Interviewer: The target is a dinitrogenase iron-molybdenum cofactor biosynthesis domain-containing protein from a Deltaproteobacteria bacterium: MKIAIPTFGPRVSPRFDCAPCLLLFTLENGKVVGSENFSLQSWDRLQRLEKLKELGVHTLICGAIDGHSAQVLEDSRVRVISWVAGEAGEALRRFLEGRLRSGAELCPPCRRGRRRAGNCCGQKKSNRGGSP

The starting design is an 82-residue minibinder: SAVEEMADDFEKNLSKFSDNAKIEAKIALAEFFFFMFALDNGYSPKIADRLFKKFKKEAKGAKSKKELAKLFRKLLEEEAAQ

A model of the two together, with the target as the first chain:
Amino acid sequence: MKIAIPTFGPRVSPRFDCAPCLLLFTLENGKVVGSENFSLQSWDRLQRLEKLKELGVHTLICGAIDGHSAQVLEDSRVRVISWVAGEAGEALRRFLEGRLRSGAELCPPCRRGRRRAGNCCGQKKSNRGGSP
Amino acid sequence: SAVEEMADDFEKNLSKFSDNAKIEAKIALAEFFFFMFALDNGYSPKIADRLFKKFKKEAKGAKSKKELAKLFRKLLEEEAAQ
């Protein structure tokens, strides 16, 4: 199973579409058995999507991602966990612990009467980070 | 301007937090927006890290979300003026 993280320096890139680098982790039996780093400099959105498919990525952990790219990846059976912030290593650790979800660090706790039911984050249509 | 847009976006997202929300969550939001600003405007991640460290240090004295929003904007304005 392969986990991809677009990066900006040591961190999860705040945007998918212009992230300069990609970290790829290979998991076997729930353990990280390898990692690779790729430059994405000068690649457009289509080239980035094709690279993810070519690498056989199972899950993409990223920051903001446009709705079209997220849909293309989901149609290709790539799980997208979006609106993730912080260091890439921390994001991977939370994922392996089953504690990483879209927008978790950036979505404030909902207060009663402040937000409609089921939409405490108010995530935008172009960000499909909300899980059912 | 890029500074105004990013500062407004930070403030909009910060307004979703209650006043009683932990300061660490508000600081994490600021971190995300500093790095977004750097990426969007061609700054190195080191610049974003420096801005965030200043924010984190000064945020300890903030008494409200408004003070945090003002601090975020001030730091971006100072960086852009260089």
């Amino acid at each position: 199973m392969k986990i991809a993280i677009p990066t900006f320096g040591p961190r999860v890139s705040p945007r998918f579409d212009c992230a300069p680098c990609l970290l790829l982790f290979t998991l076997e039996n729930g353990k990280v058995v390898g990692s690779e780093n790729f430059s994405l400099q000068s690649w457009d959105r289509l080239q980035r999507l094709e690279k993810l498919k070519e690498l056989g990525v199972h899950t993409l952990i990223c920051g903001a991602i446009d709705g079209h790219s997220a849909q293309v990846l989901e149609d290709s059976r790539v799980r997208v966990i979006s609106w993730v912030a912080g260091e890439a290593g921390e994001a991977l650790r939370r994922f392996l612990e089953g504690r990483l979800r879209s927008g978790a660090e950036l979505c404030p706790p909902c207060r009663r009467g402040r937000r409609r039911a089921g939409n405490c984050c108010g995530q935008k249509k172009s960000n499909r980070g909300g899980s059912p | 301007s890029a500074v105004e847009e990013m500062a407004d976006d930070f403030e909009k997202n910060l307004s979703k937090f209650s006043d009683n929300a932990k300061i660490e969550a508000k600081i994490a939001l600021a971190e995300f927006f500093f790095f977004m600003f750097a990426l969007d405007n061609g700054y190195s991640p080191k610049i974003a890290d420096r801005l965030f460290k200043k924010f984190k240090k000064e945020a300890k004295g903030a008494k409200s979300k408004k003070e945090l929003a003002k601090l975020f904007r001030k730091l971006l304005e100072e960086e852009a003026a260089q």

How does it sit?

Designer: Mainly on its second helix. Binder Phe32 lies against target Pro14, Trp83, Ala85 and Leu106, while binder Phe35, Met36, Ala38 and Leu39 cover the loops around target Phe8 and Pro14. Binder Glu31 and Asp40 form salt bridges with target Arg11 and Arg15, respectively. Every structure and effect on binding here is computed, not measured.

Interviewer: What does Phe32→Tyr + Pro45→Ile do to the binder?

Designer: It is predicted to be severely damaging. Binder Pro45 originally touches target Phe8 and Gly9, and binder Phe32 occupies a nonpolar patch where a hydroxyl may be costly to bury. The mutant has no reliable pose to check that against.

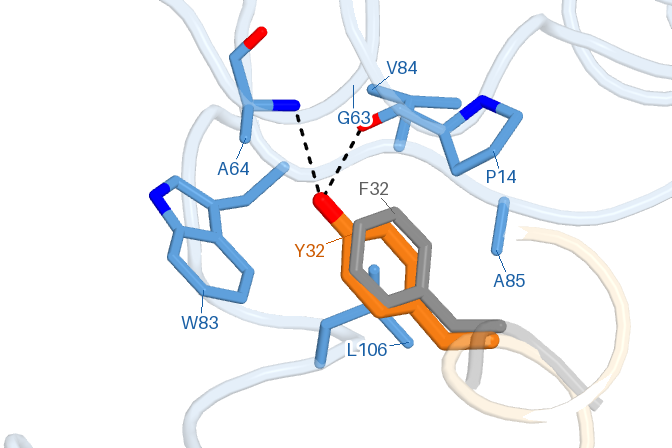
Binder Phe32→Tyr, with the old side chain gray, the new one orange, and target residues including Pro14 and Trp83 blue. Throughout, dashed lines are the polar contacts of just the one model drawn; some don't hold up in repeat predictions, and the text doesn't count them.

Interviewer: And Met36→Trp + Asp40→Tyr?

Designer: It ranks far worse than the start and cannot be placed confidently. A bulky ring replaces flexible methionine beside target Pro14, and the charge that pairs with target Arg15 disappears. Either could hurt.

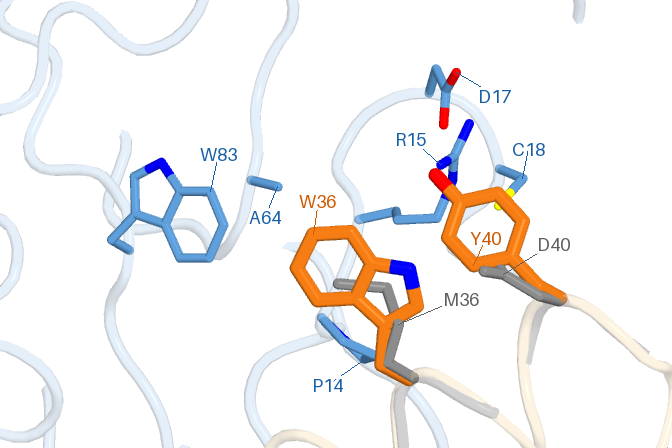
Met36→Trp + Asp40→Tyr overlaid on the earlier pose, near target Pro14 and Arg15.

Interviewer: What about Ser15→Pro + Asp40→Asn + Tyr43→Ala?

Designer: Predicted binding diminishes sharply, leaving the pose uncertain. Neutral asparagine cannot keep the salt bridge to target Arg15. Binder Ser15 and Tyr43 have little target contact, though proline could disrupt the first helix.

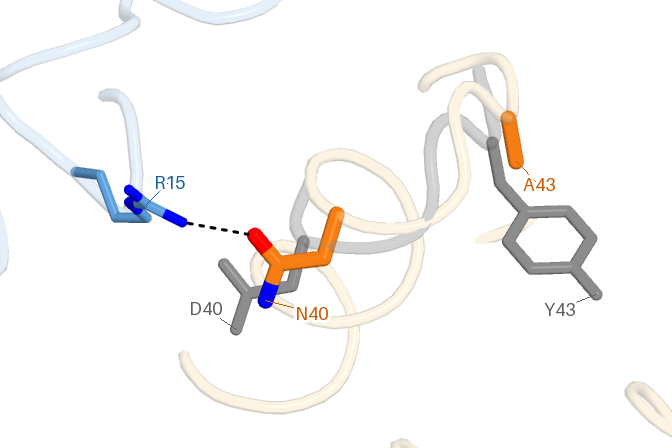
Asp40→Asn + Tyr43→Ala, with target Arg15.

Interviewer: Glu31→Ala + Met36→Phe?

Designer: This ranks far worse than the start, with no dependable pose. Alanine removes the partner of target Arg11, and phenylalanine may be too rigid against target Pro14 and Arg15.

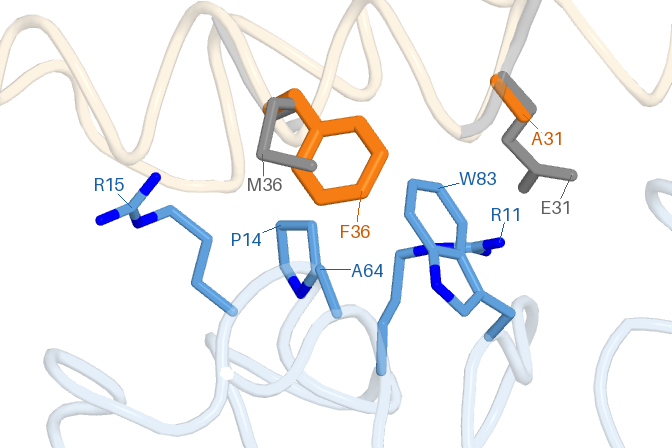
Glu31→Ala + Met36→Phe overlaid on the earlier pose, near target Arg11, Pro14 and Arg15.

Interviewer: How does Phe32→Ile + Pro45→Tyr fare?

Designer: It is predicted to boost binding and becomes the running best. The smaller Ile32 keeps target Trp83 and Ala85, while Tyr45 extends across target Phe8 and Gly9 to Pro10. The binder shifts, its Lys16 and Phe17 leaving target Pro108 and its Asp49 pairing with target Arg11. The broad ring may suit the loop around target Gly9, but either mutation could be responsible.

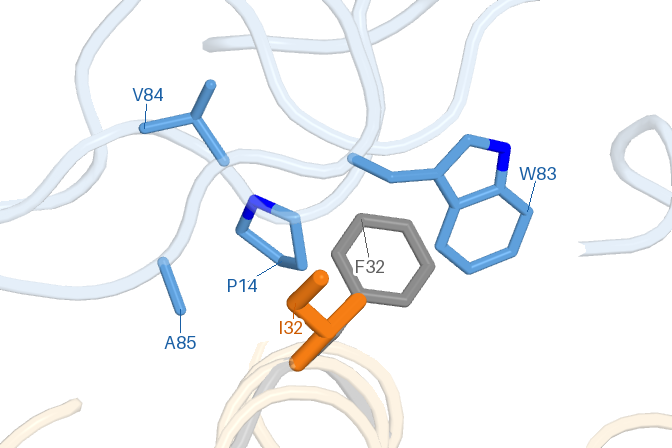
Phe32→Ile near target Trp83 and Ala85, with the old binder overlaid on the new pose.

Interviewer: And Leu39→Met + Lys66→Arg?

Designer: This ranks better, so both carry forward. Met39 touches target Phe8, Pro14, Arg15 and Cys18, as leucine does, while position 66 stays off the interface. In the adjusted pose, binder Asp9, Phe17 and Asp40 reach target Pro109, Ala104 and Arg111, respectively. Methionine's flexibility may allow that settling.

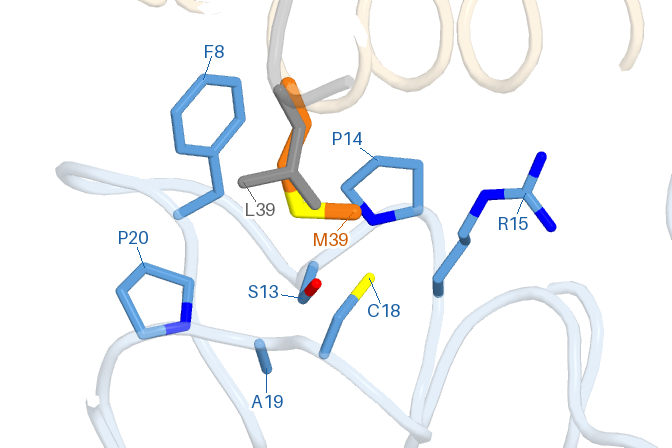
Leu39→Met among target Phe8, Pro14, Arg15 and Cys18.

Interviewer: What about Glu31→Asp + Met39→Ala?

Designer: The pair is predicted to be highly damaging. Asp31 still pairs with target Arg11, but Ala39 keeps only target Phe8, and the binder's first helix loses contacts. The space left by methionine seems the likelier cause.

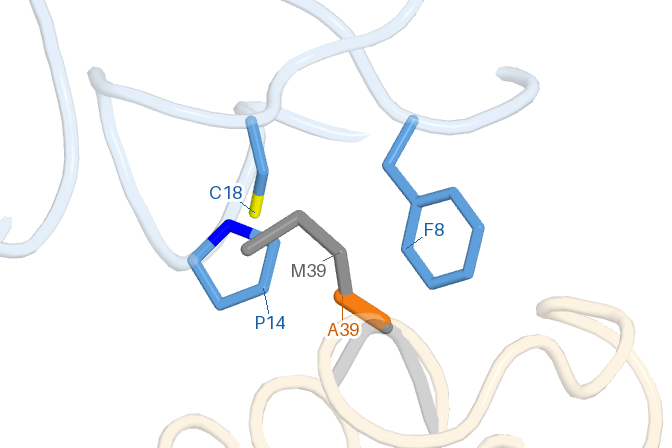
Met39→Ala near target Phe8, Pro14 and Cys18, with the old binder overlaid on the new pose.

Interviewer: Asn13→Thr + Phe33→Met?

Designer: It ranks worse than the running best. Binder Asn13 hydrogen-bonds to the backbone of target Cys107, and binder Phe33 rests against target Trp83 and Pro109. Both replacements touch target Pro108 instead, apparently a poor exchange.

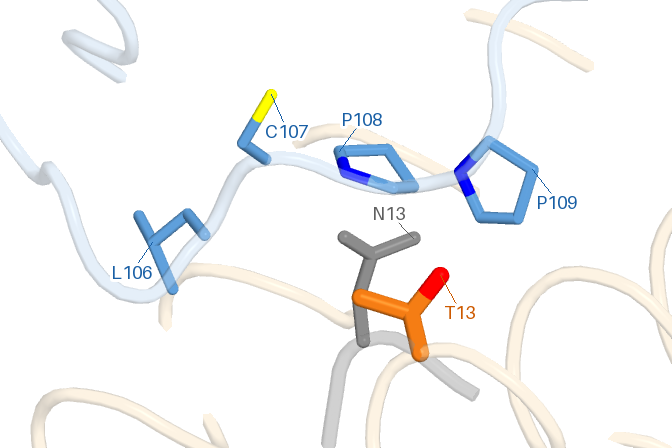
Asn13→Thr beside target Leu106, Cys107 and Pro108.

Interviewer: What happens with Met36→Tyr + Ser44→Trp?

Designer: Binding is predicted to diminish greatly. Tyr36 gains target Ala64 and Pro108 but loses Pro14, and Trp44 finds no lasting partner. New hydrogen bonds appear, yet binder Ile32 leaves target Pro14 and binder Phe35 leaves target Phe8, suggesting that central packing matters more.

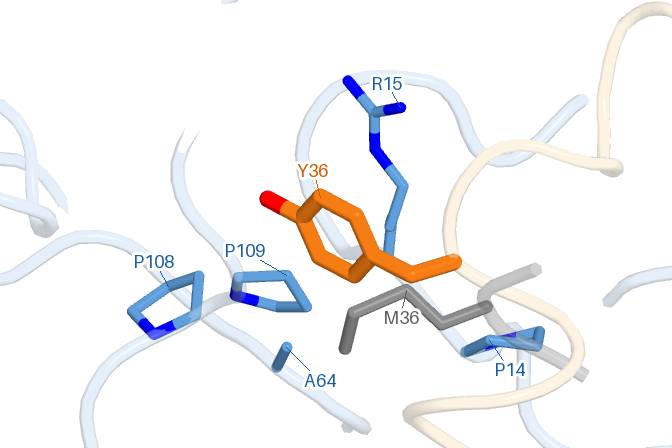
Met36→Tyr among target Pro14, Arg15, Ala64 and Pro109.

Interviewer: And Leu29→Phe + Ile32→Leu?

Designer: The mutant ranks far worse. Both positions keep their partners, including target Trp83, so local contacts don't explain it. Altered shape may displace the binder, whose Asp9, Asn13 and Phe17 all lose contacts.

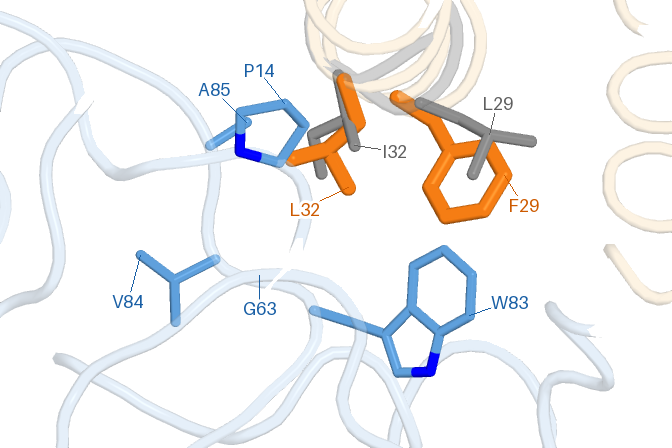
Leu29→Phe + Ile32→Leu near target Pro14 and Trp83, with the old binder overlaid on the new pose.

Interviewer: Ala2→Leu + Glu31→Lys + Ile32→Val?

Designer: That is predicted to be very damaging, and no trustworthy pose emerges. Lysine would put positive charge beside target Arg11, and valine may underfill the patch at target Trp83. Binder Ala2 has no stable target contact to lose.

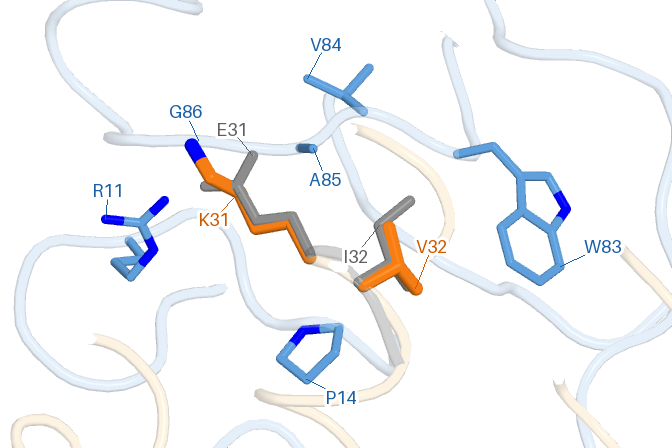
Glu31→Lys + Ile32→Val overlaid on the earlier pose, near target Arg11 and Trp83.

Interviewer: How about Lys26→Arg + Ile32→Met?

Designer: It ranks worse. Position 26 stays off the interface, while Met32 trades target Pro14 for Gly63. Binder Asp9 and Asn13 lose contacts too, so the longer side chain may seat the binder less well.

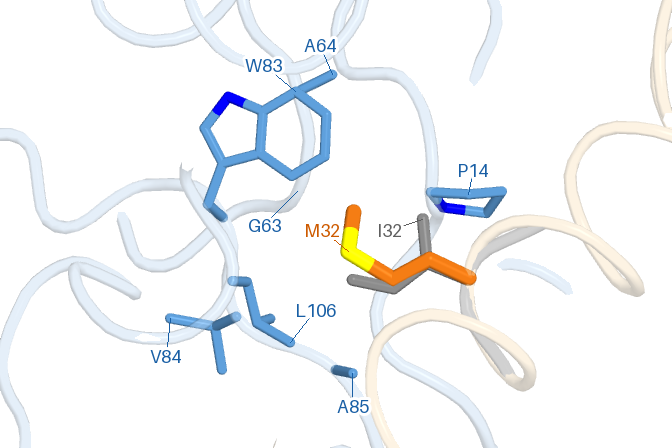
Ile32→Met near target Pro14, Gly63 and Trp83, with the old binder overlaid on the new pose.

Interviewer: Phe33→Leu + Phe35→Leu + Asp40→Ser?

Designer: Predicted binding diminishes steeply, with no convincing pose. The binder gives up one ring against target Trp83, another against target Phe8, and salt bridges to target Arg15 and Arg111. Their separate costs are unknown.

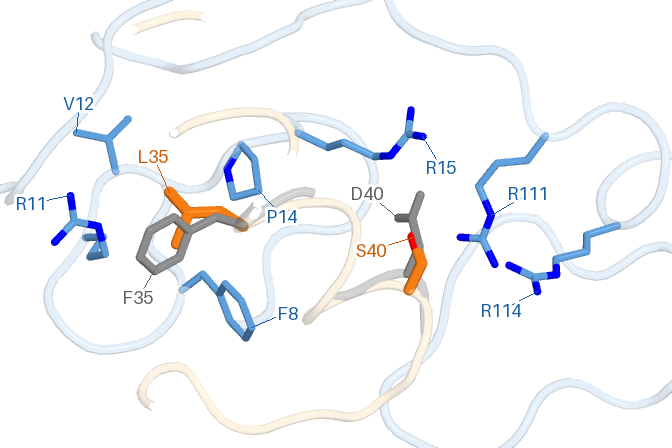
Phe35→Leu + Asp40→Ser overlaid on the earlier pose, near target Phe8, Arg15 and Arg111.

Interviewer: What about Phe17→Tyr + Glu31→Asp?

Designer: It is predicted to be tolerated, ranking about level, and the running best stays. Tyr17 keeps target Ala104 and Leu106, and Asp31 keeps target Arg11, although binder Asp40 and Asp49 each lose a salt bridge. This points further toward Met39→Ala as the problem in the earlier Asp31 mutant.

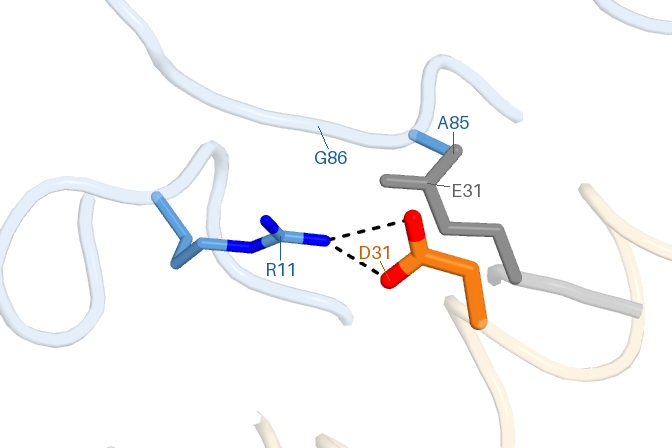
Glu31→Asp beside target Arg11 and Ala85.

Interviewer: How does Phe35→Ile + Met36→Arg fare?

Designer: It ranks far worse than the running best, and its placement is uncertain. Isoleucine removes the ring that lies against target Phe8, Arg11 and Pro14. Arginine would bring positive charge next to target Arg15, where neutral methionine otherwise sits. Lost packing, repulsion or both could be responsible.

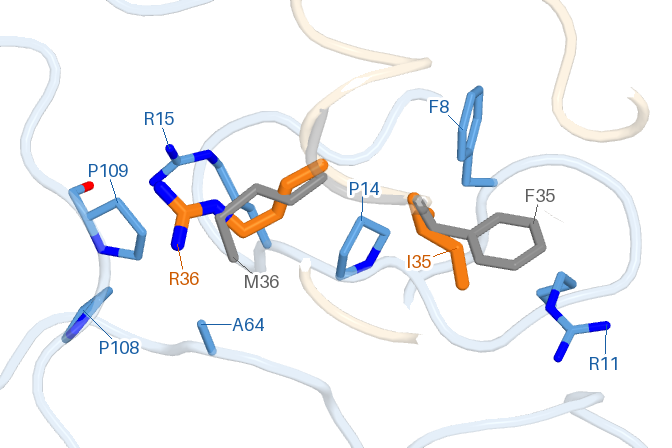
Phe35→Ile + Met36→Arg overlaid on the earlier pose, near target Phe8, Pro14 and Arg15.

Interviewer: And Ala25→Arg + Ala28→Ser + Leu75→Tyr?

Designer: Together they are predicted to be advantageous and are kept. Arg25 now grazes target Gly103 and Ala104, Ser28 brushes target Ala85 as alanine does, and position 75 stays off the interface. Binder Asp40 gains a backbone hydrogen bond with target Arg114, while binder Asn13 loses its bond to target Cys107. These contacts don't clearly explain the gain.

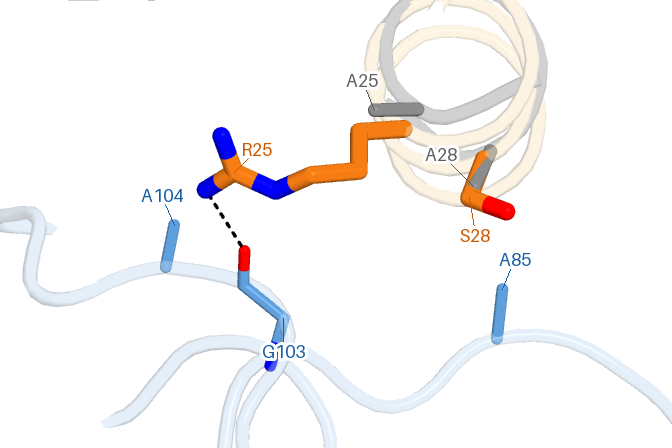
Ala25→Arg + Ala28→Ser near target Ala85, Gly103 and Ala104.

Interviewer: Which design is best overall?

Designer: The one carrying Ala25→Arg + Ala28→Ser + Phe32→Ile + Leu39→Met + Pro45→Tyr + Lys66→Arg + Leu75→Tyr. It ranks far better than the start, with a confidently predicted interface: SAVEEMADDFEKNLSKFSDNAKIERKISLAEIFFFMFAMDNGYSYKIADRLFKKFKKEAKGAKSKRELAKLFRKYLEEEAAQ

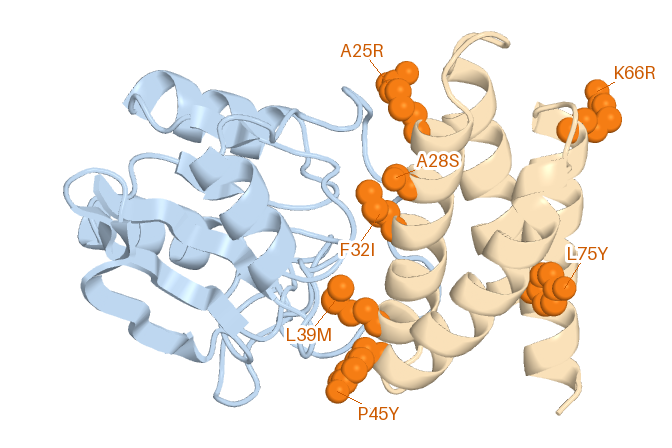
The final complex, with the target pale blue, the binder pale orange, and side chains that differ from the start as orange spheres.

Interviewer: So what does this target want from a binder?

Designer: The predictions favor a nonpolar helix face edged with acids. On the binder, that means branched Ile32 against target Pro14 and Trp83, flexible Met36 and Met39 around target Pro14, aromatic Phe33 on target Trp83, and Phe35 and Tyr45 over target Phe8. Binder Asp49 and either acid at position 31 suit target Arg11, while binder Asp40 pairs with target Arg15 and Arg111.

They disfavor mutants with rings or arginine at binder position 36, alanine at 39, no negative charge at 31 or 40, or even close substitutes for Ile32. Because the mutations come in groups, each single-position preference remains an inference.